Researcher: The target is the acyl carrier protein ScoB, with this sequence: MPAPLTLDGFRADLAEFLYQQPDEVDLEENPLYAGLDSLRIVTLIERWRETGADVSFIELAECTSFDQWWQLLSARQGGAGHVTA

The starting nanobody, numbered sequentially along its chain, is: EVQLVESGGGLVQPGGSLTLSCAASGFLSDNDPLAWYRQAPGKKRELVAGILEGGYTEYADSVKGRFTISRDNAKNSVYLQMNSLRAEDTAVYYCAAVRLDYRLGHAIYYWGQGTLVTVSS

A model of the two together, with the target as the first chain:
Amino acid sequence: MPAPLTLDGFRADLAEFLYQQPDEVDLEENPLYAGLDSLRIVTLIERWRETGADVSFIELAECTSFDQWWQLLSARQGGAGHVTA
Amino acid sequence: EVQLVESGGGLVQPGGSLTLSCAASGFLSDNDPLAWYRQAPGKKRELVAGILEGGYTEYADSVKGRFTISRDNAKNSVYLQMNSLRAEDTAVYYCAAVRLDYRLGHAIYYWGQGTLVTVSS
Repeated sequence: MPAPLTLDGFRADLAEFLYQQPDEVDLEENPLYAGLDSLRIVTLIERWRETGADVSFIELAECTSFDQWWQLLSARQGGAGHVTA
Repeated sequence: EVQLVESGGGLVQPGGSLTLSCAASGFLSDNDPLAWYRQAPGKKRELVAGILEGGYTEYADSVKGRFTISRDNAKNSVYLQMNSLRAEDTAVYYCAAVRLDYRLGHAIYYWGQGTLVTVSS
């Protein structure tokens, strides 16, 4: 059973590809202004799929902030409370 | 200016197959994502399949295992092979090109006019 992606894990993944520290990641920033190209986005999607969060590149491309990415990812993991029952 | 022209739609029986084609013209990079969307009557347009640089593909859950997207860069074309068609697949199918605009910070979509697929006995 894969461990769900946490917000801290999401920040750490973004920090890796942005060459930042996790606490420097601005979730309000636009991913394209931050410099993520399509290949890096695909790499992140493949990594996040292993945690059970299945999002499409096109869904992410429609977003204008990393916070919107997190909202999609967390919803696709079924939420922390969904499966504990 | 990117122009997209779909073809291959038609009437097919449940369980049948169709191949949709989309010819792209104008300035379009081999790395620009291409996708198929569909819109059934009374429903919002939904992503069906996408193909990105490096051959990465993605599919809506409702079509996984039945539909295959492919790209022919030499013909500047994208295809959707649809197998095991169901009545719920009835929709207008649209080809789309997606360009990431790093200056504007969002995706720009180029749409075809659509091709109708009807799955009916």

Modeller: Every structure and binding effect discussed here is computed rather than measured.

Researcher: What happens with Y56E in the nanobody's CDR2, together with L104M in CDR3?

Modeller: The pair is predicted to diminish binding, so the starting sequence remains the working design. An aromatic ring becomes an acid, and a branched side chain becomes a flexible one. Neither design settles into a reliable pose, so contacts cannot explain the result, and neither substitution can be blamed alone.

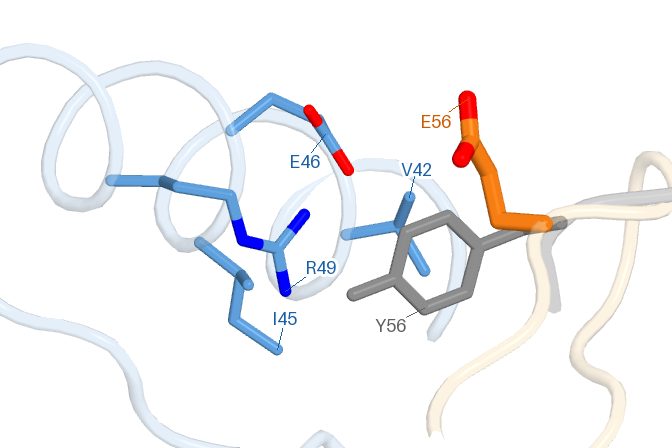
Binder Y56E is shown with the old side chain in gray, the new one in orange, and target V42, I45, E46 and R49 in blue. These views use one predicted model apiece and draw its polar contacts as dashes; the text follows the consensus of the predictions, so the two can differ.

Researcher: What about E58R, in CDR2?

Modeller: The calculation disfavors it, and the binder keeps E58. Arginine reverses the charge and lengthens the side chain, but with no dependable pose before or after, the cause remains open.

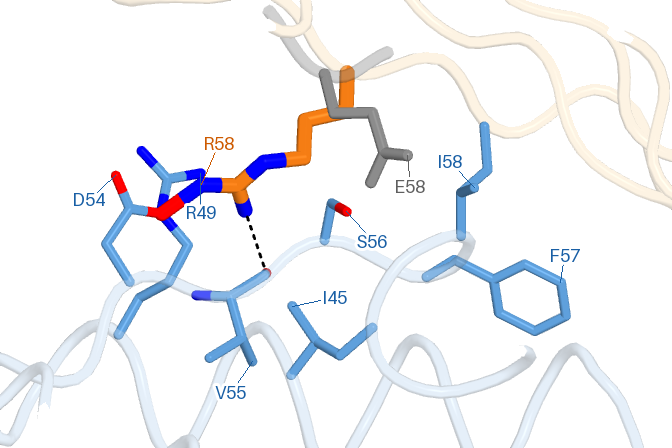
Binder E58R is shown with target residues including D54, S56, F57 and I58.

Researcher: How does N31D in CDR1 fare?

Modeller: It is predicted to boost binding and enters the working design. An amide becomes a similarly sized carboxylate, and the complex now has a credible pose, in which binder D31 rests against target S38 and hydrogen bonds to it. A carboxylate is a good acceptor for a serine hydroxyl, which may help locate the loop.

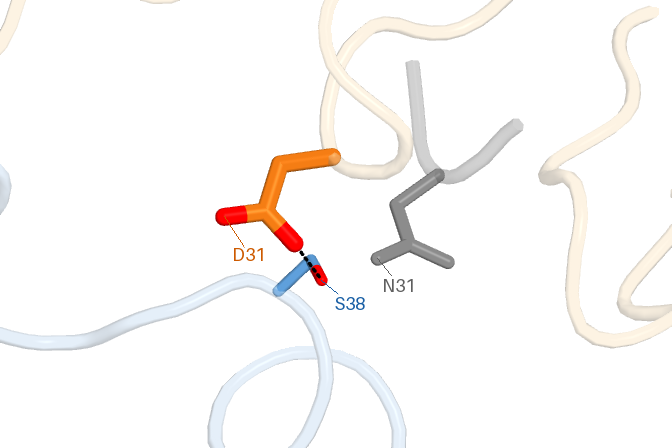
Binder N31D is shown beside target S38.

Researcher: With that in place, what does E58L do?

Modeller: It is strongly disfavored and is dropped. In the working design, binder E58 lies against target S56 and F57 and hydrogen bonds to the backbone of target F57 and I58. Leucine's side chain cannot make such bonds, and the pose becomes uncertain. Since arginine also loses here, the position probably needs a hydrogen bond acceptor.

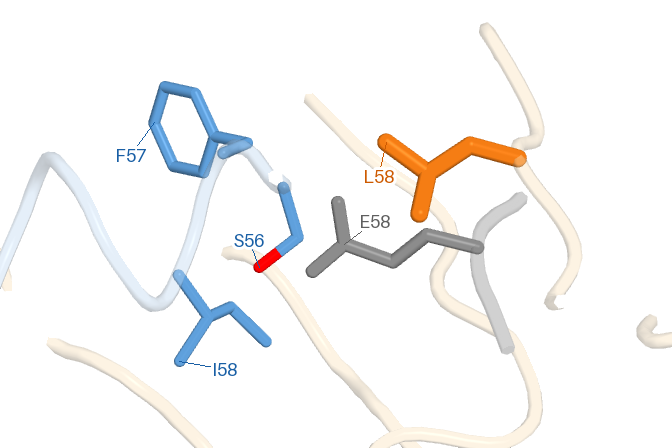
Binder E58L is shown with target S56, F57 and I58.

Researcher: And H106F, in CDR3?

Modeller: Predicted binding diminishes, so histidine stays. Binder H106 only grazes target L32, yet replacing its polar ring with phenylalanine's leaves no trustworthy pose. That marginal contact does not explain the loss.

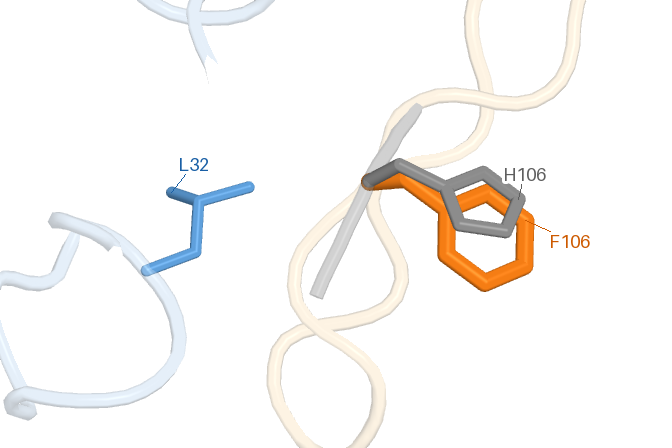
Binder H106F is shown near target L32.

Researcher: What comes of P33L, in CDR1?

Modeller: It is predicted to boost binding greatly and is carried forward. Like the proline, binder L33 sits against target F57 and I58. Elsewhere, binder L52 gains contact with target S38, and binder Y102 with target D37. The larger side chain may cover the hydrophobic patch more fully, or removing proline may let the backbone settle better.

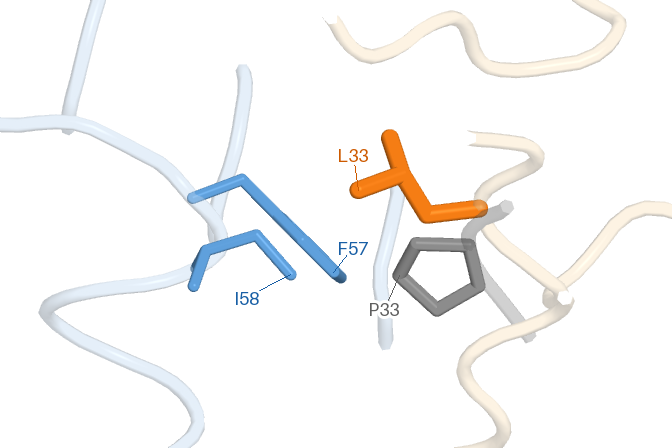
Binder P33L is shown with target F57 and I58.

Researcher: What about E53Y and G54N together in CDR2?

Modeller: The calculation favors the pair, and both join the working design. Binder position 53 has no lasting target contact before or after, while the new N54 reaches target L39, which glycine does not. Binder L52 trades target F57 for V42, and binder Y56 gains target E46. Binder D31 also comes close to the like-charged target D37, a possible cost. Neither substitution can take the credit alone.

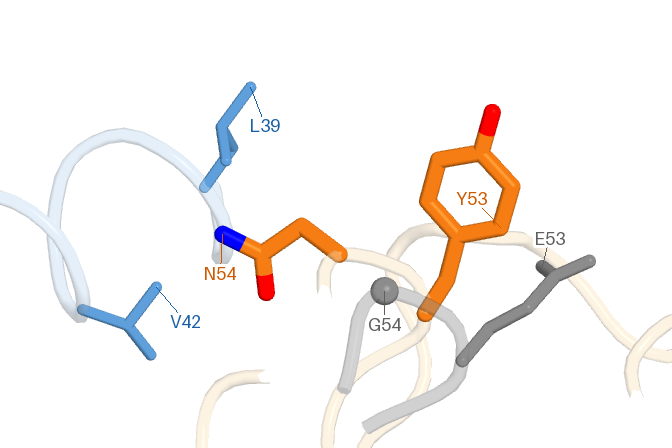
Binder G54N and E53Y are shown with target L39 and V42.

Researcher: How does Y56N, in the same loop, compare?

Modeller: It is predicted to diminish binding and is set aside. Binder Y56 spreads across target V42, I45, E46, R49 and F57 and hydrogen bonds to R49. Asparagine keeps the V42 contact and bonds to E46, but covers much less of this helical surface. Binder N54 also loses target L39, binder L100 loses target S38, and the salt bridge from framework K64 to target D54 disappears.

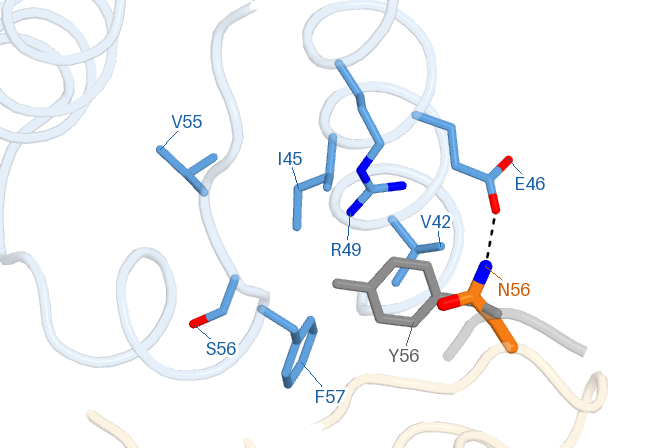
Binder Y56N is shown with target residues including V42, I45, E46, R49 and F57.

Researcher: And Y56F?

Modeller: Predicted binding is about unchanged, and the working design keeps tyrosine. Phenylalanine still covers target V42, I45 and E46, though it gives up R49 and F57, and binder E58 loses its bond to the backbone of target I58. This suggests that the ring matters more than the hydroxyl.

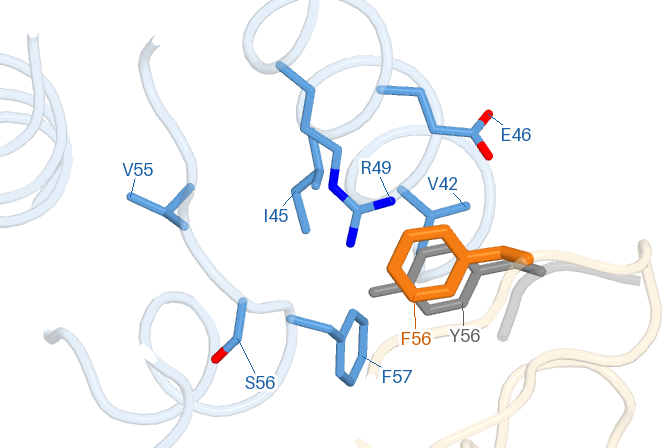
Binder Y56F is shown with target residues including V42, I45, E46, R49 and F57.

Researcher: What does L100Y do in CDR3?

Modeller: It sharply diminishes predicted binding, so leucine stays. Binder L100 nestles against target L32, S38 and F57. Tyrosine keeps L32 and F57, leaves S38 and reaches target I41 and A61. Binder D31 gains packing against target S38, but the backbone of binder L104 loses its hydrogen bond to target Y33. The bulkier ring may fit only by displacing the loop.

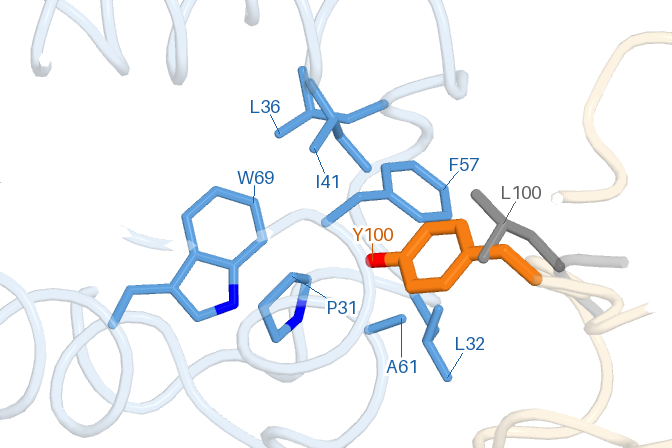
Binder L100Y is shown with target residues including L32, I41, F57 and A61.

Researcher: What about L104V, further along that loop?

Modeller: The calculation disfavors it, and it is not kept. Either residue bonds to target Y33 through its backbone. Binder R103 and A107 gain backbone hydrogen bonds to target Y33 and A61 respectively, and binder D31 settles against target S38, away from D37. Binder Y102, however, loses target D37. These mixed changes offer no clear explanation.

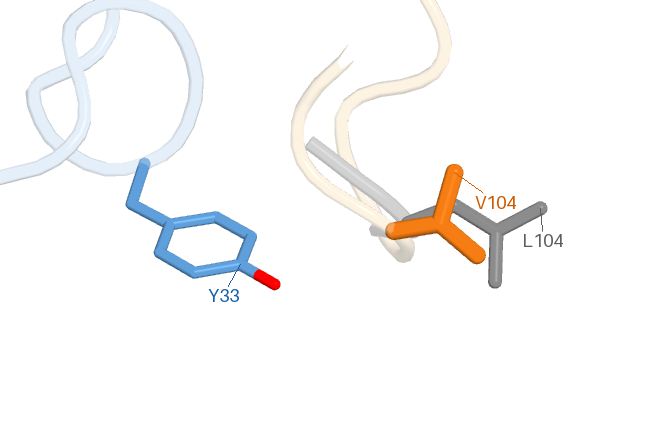
Binder L104V is shown beside target Y33.

Researcher: How does Y102F, also in CDR3, turn out?

Modeller: Binding is expected to diminish, so tyrosine remains. Both rings lie against target L32 and D37, and binder D31 gains packing against target S38. The hydroxyl may suit the polar surroundings of D37, but no lost hydrogen bond appears to confirm that.

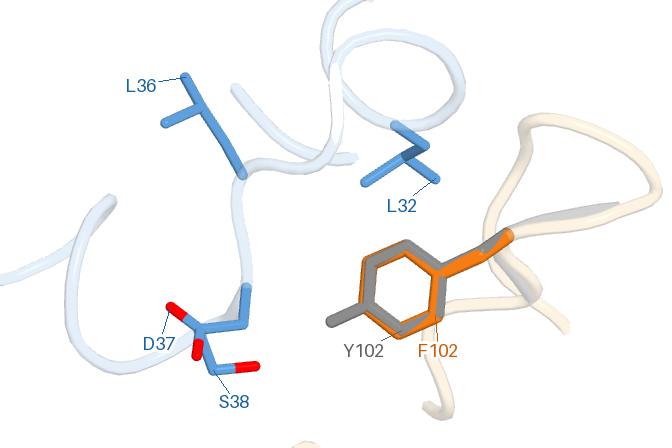
Binder Y102F is shown with target L32, L36, D37 and S38.

Researcher: And Y109V, near the end of CDR3?

Modeller: The calculation rates it about level with the working design, which stays as it is. Binder Y109 hydrogen bonds to target E62, whereas valine makes no persistent target contact. That bond apparently contributes little.

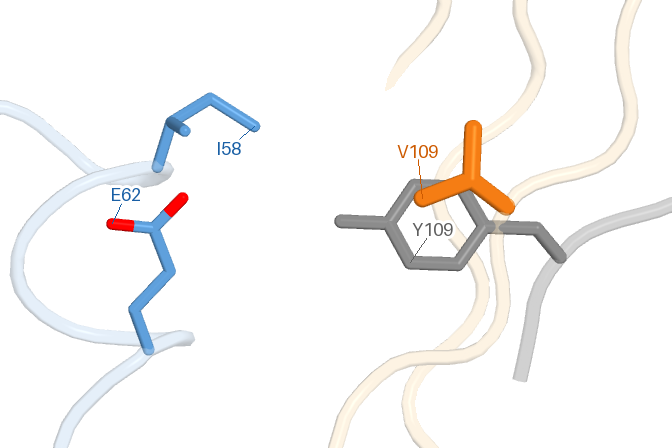
Binder Y109V is shown with target I58 and E62.

Researcher: What does Y109I give?

Modeller: It also leaves predicted binding much the same and is not adopted. Isoleucine is a little larger than valine, but likewise forfeits the bond to target E62 without replacing it. Water may satisfy that glutamate about as well as tyrosine does.

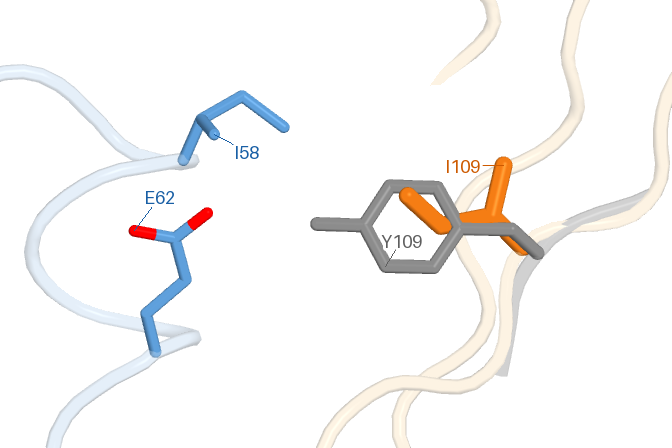
Binder Y109I is shown with target I58 and E62.

Researcher: Back in CDR1, what is the effect of D31Y?

Modeller: It is disfavored, and aspartate stays. Binder D31 hydrogen bonds with target S38 through both side-chain and backbone groups. Tyrosine removes the like-charge pairing with target D37 but holds no stable contact. Binder D32 takes over at S38, and binder L52 regains target F57, while binder Y56 loses target I45 and F57. As aspartate also beats asparagine, a compact, charged acceptor seems to suit this spot.

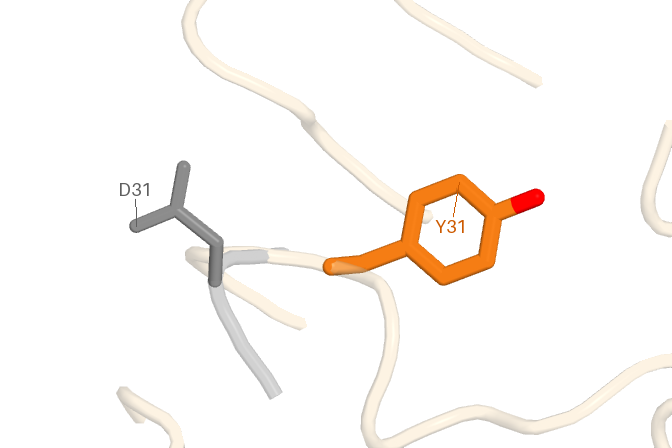
Binder D31Y is shown with the old binder laid onto the new pose and no target residue close enough to draw.

Researcher: And L33Y in that loop?

Modeller: There is no clear change in predicted binding, so leucine is retained. Tyrosine meets the same target residues, F57 and I58. The variant loses binder Y56's contact with target F57, binder E58's bond to the target I58 backbone, and binder K64's salt bridge. The position seems to accept either of these larger side chains.

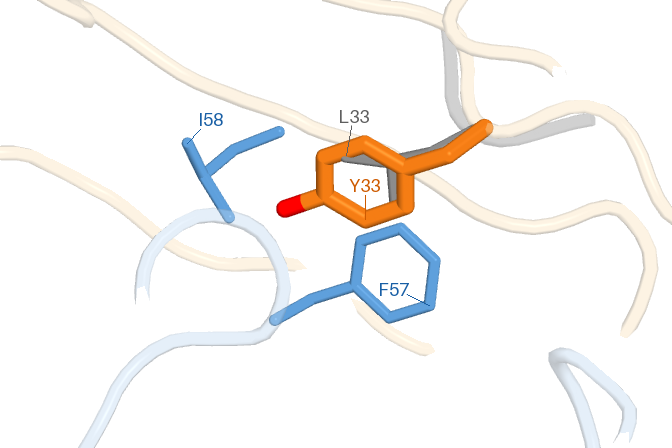
Binder L33Y is shown with target F57 and I58.

Researcher: What about N54S in CDR2 with D101N in CDR3?

Modeller: The pair is roughly neutral in the calculation and is not carried forward. Serine only brushes target L39, where asparagine makes fuller contact, and binder position 101 skims target L32 either way. Binder Y56 loses target I45, and binder K64 its salt bridge. These contacts may be dispensable, although the substitutions could offset each other.

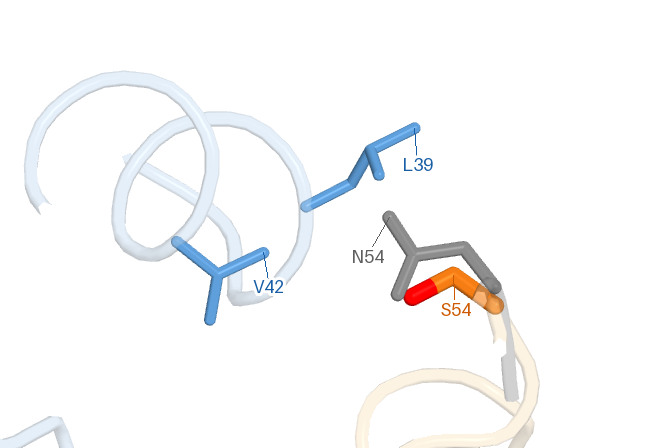
Binder N54S is shown with target L39 and V42.

Researcher: How do G105T and A107W fare together in CDR3?

Modeller: They are predicted to diminish binding greatly, and neither is kept. Binder G105 makes a backbone hydrogen bond to target N30, and binder A107 scarcely reaches target A61. Threonine instead presses against target L32 and Y33, while tryptophan meets target L32, F57 and A61 and bonds to the A61 backbone. Binder L100 loses target F57, binder L104 its bond to target Y33, and binder D31 trades a hydrogen bond to target S38 for packing. The added bulk may unseat the loop, though neither substitution is tested alone.

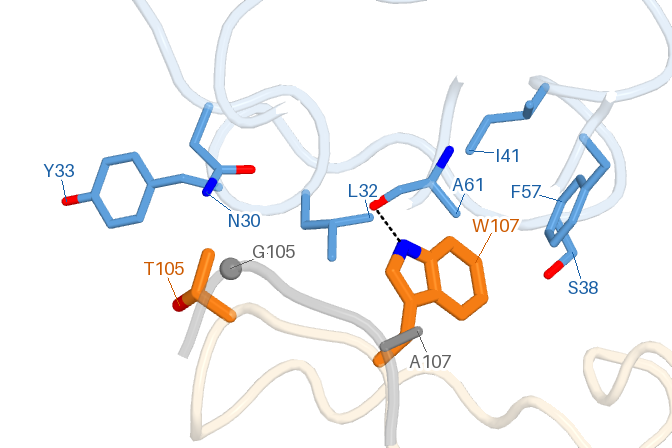
Binder A107W and G105T are shown with target residues including N30, L32, Y33, F57 and A61.

Researcher: What does Y56T do in CDR2?

Modeller: The calculation disfavors it, so tyrosine stays. Of the target surface that binder Y56 covers, threonine retains only V42. Binder N54 also loses target L39, and binder K64 its salt bridge to target D54. Like asparagine, threonine is probably too small to span the helix face as the aromatic rings do.

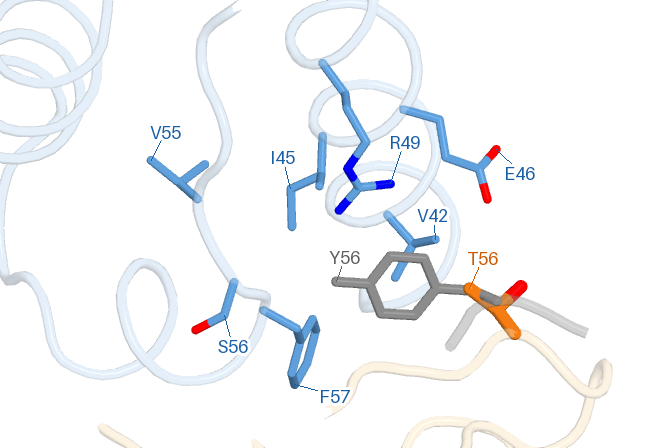
Binder Y56T is shown with target residues including V42, I45, E46, R49 and F57.

Researcher: Which design ranks highest overall?

Modeller: The one carrying N31D, P33L, E53Y and G54N, which is predicted to bind far better than the start: EVQLVESGGGLVQPGGSLTLSCAASGFLSDDDLLAWYRQAPGKKRELVAGILYNGYTEYADSVKGRFTISRDNAKNSVYLQMNSLRAEDTAVYYCAAVRLDYRLGHAIYYWGQGTLVTVSS

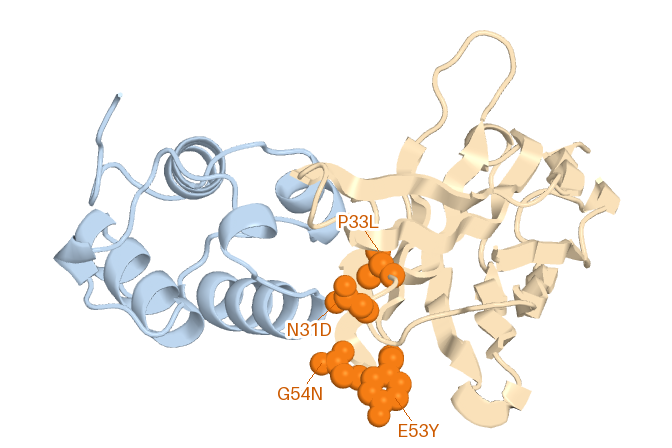
The whole final complex is shown with the target in pale blue, the binder in pale orange and the side chains that differ from the start as orange spheres.

Researcher: What does this target want from a binder?

Modeller: The predictions favor hydrophobic cover flanked by well-placed hydrogen bonds. On the binder, that means leucine or tyrosine at 33 over target F57 and I58, and an aromatic ring at 56 across target V42, I45 and E46. They also favor aspartate at binder position 31 for target S38, and glutamate at 58 for the backbone of target F57 and I58. Binder Y53 and N54 are favored as a pair.

In CDR3, the calculation prefers binder L100 and Y102 against target L32, along with the existing L104, G105 and H106, in a loop whose backbone bonds to target Y33 and N30. Binder position 109 is more forgiving. The predictions argue against proline at binder position 33, small polar residues at 56, leucine or arginine at 58, and added bulk at 100 or at 105 and 107 together, even when that bulk makes new contacts.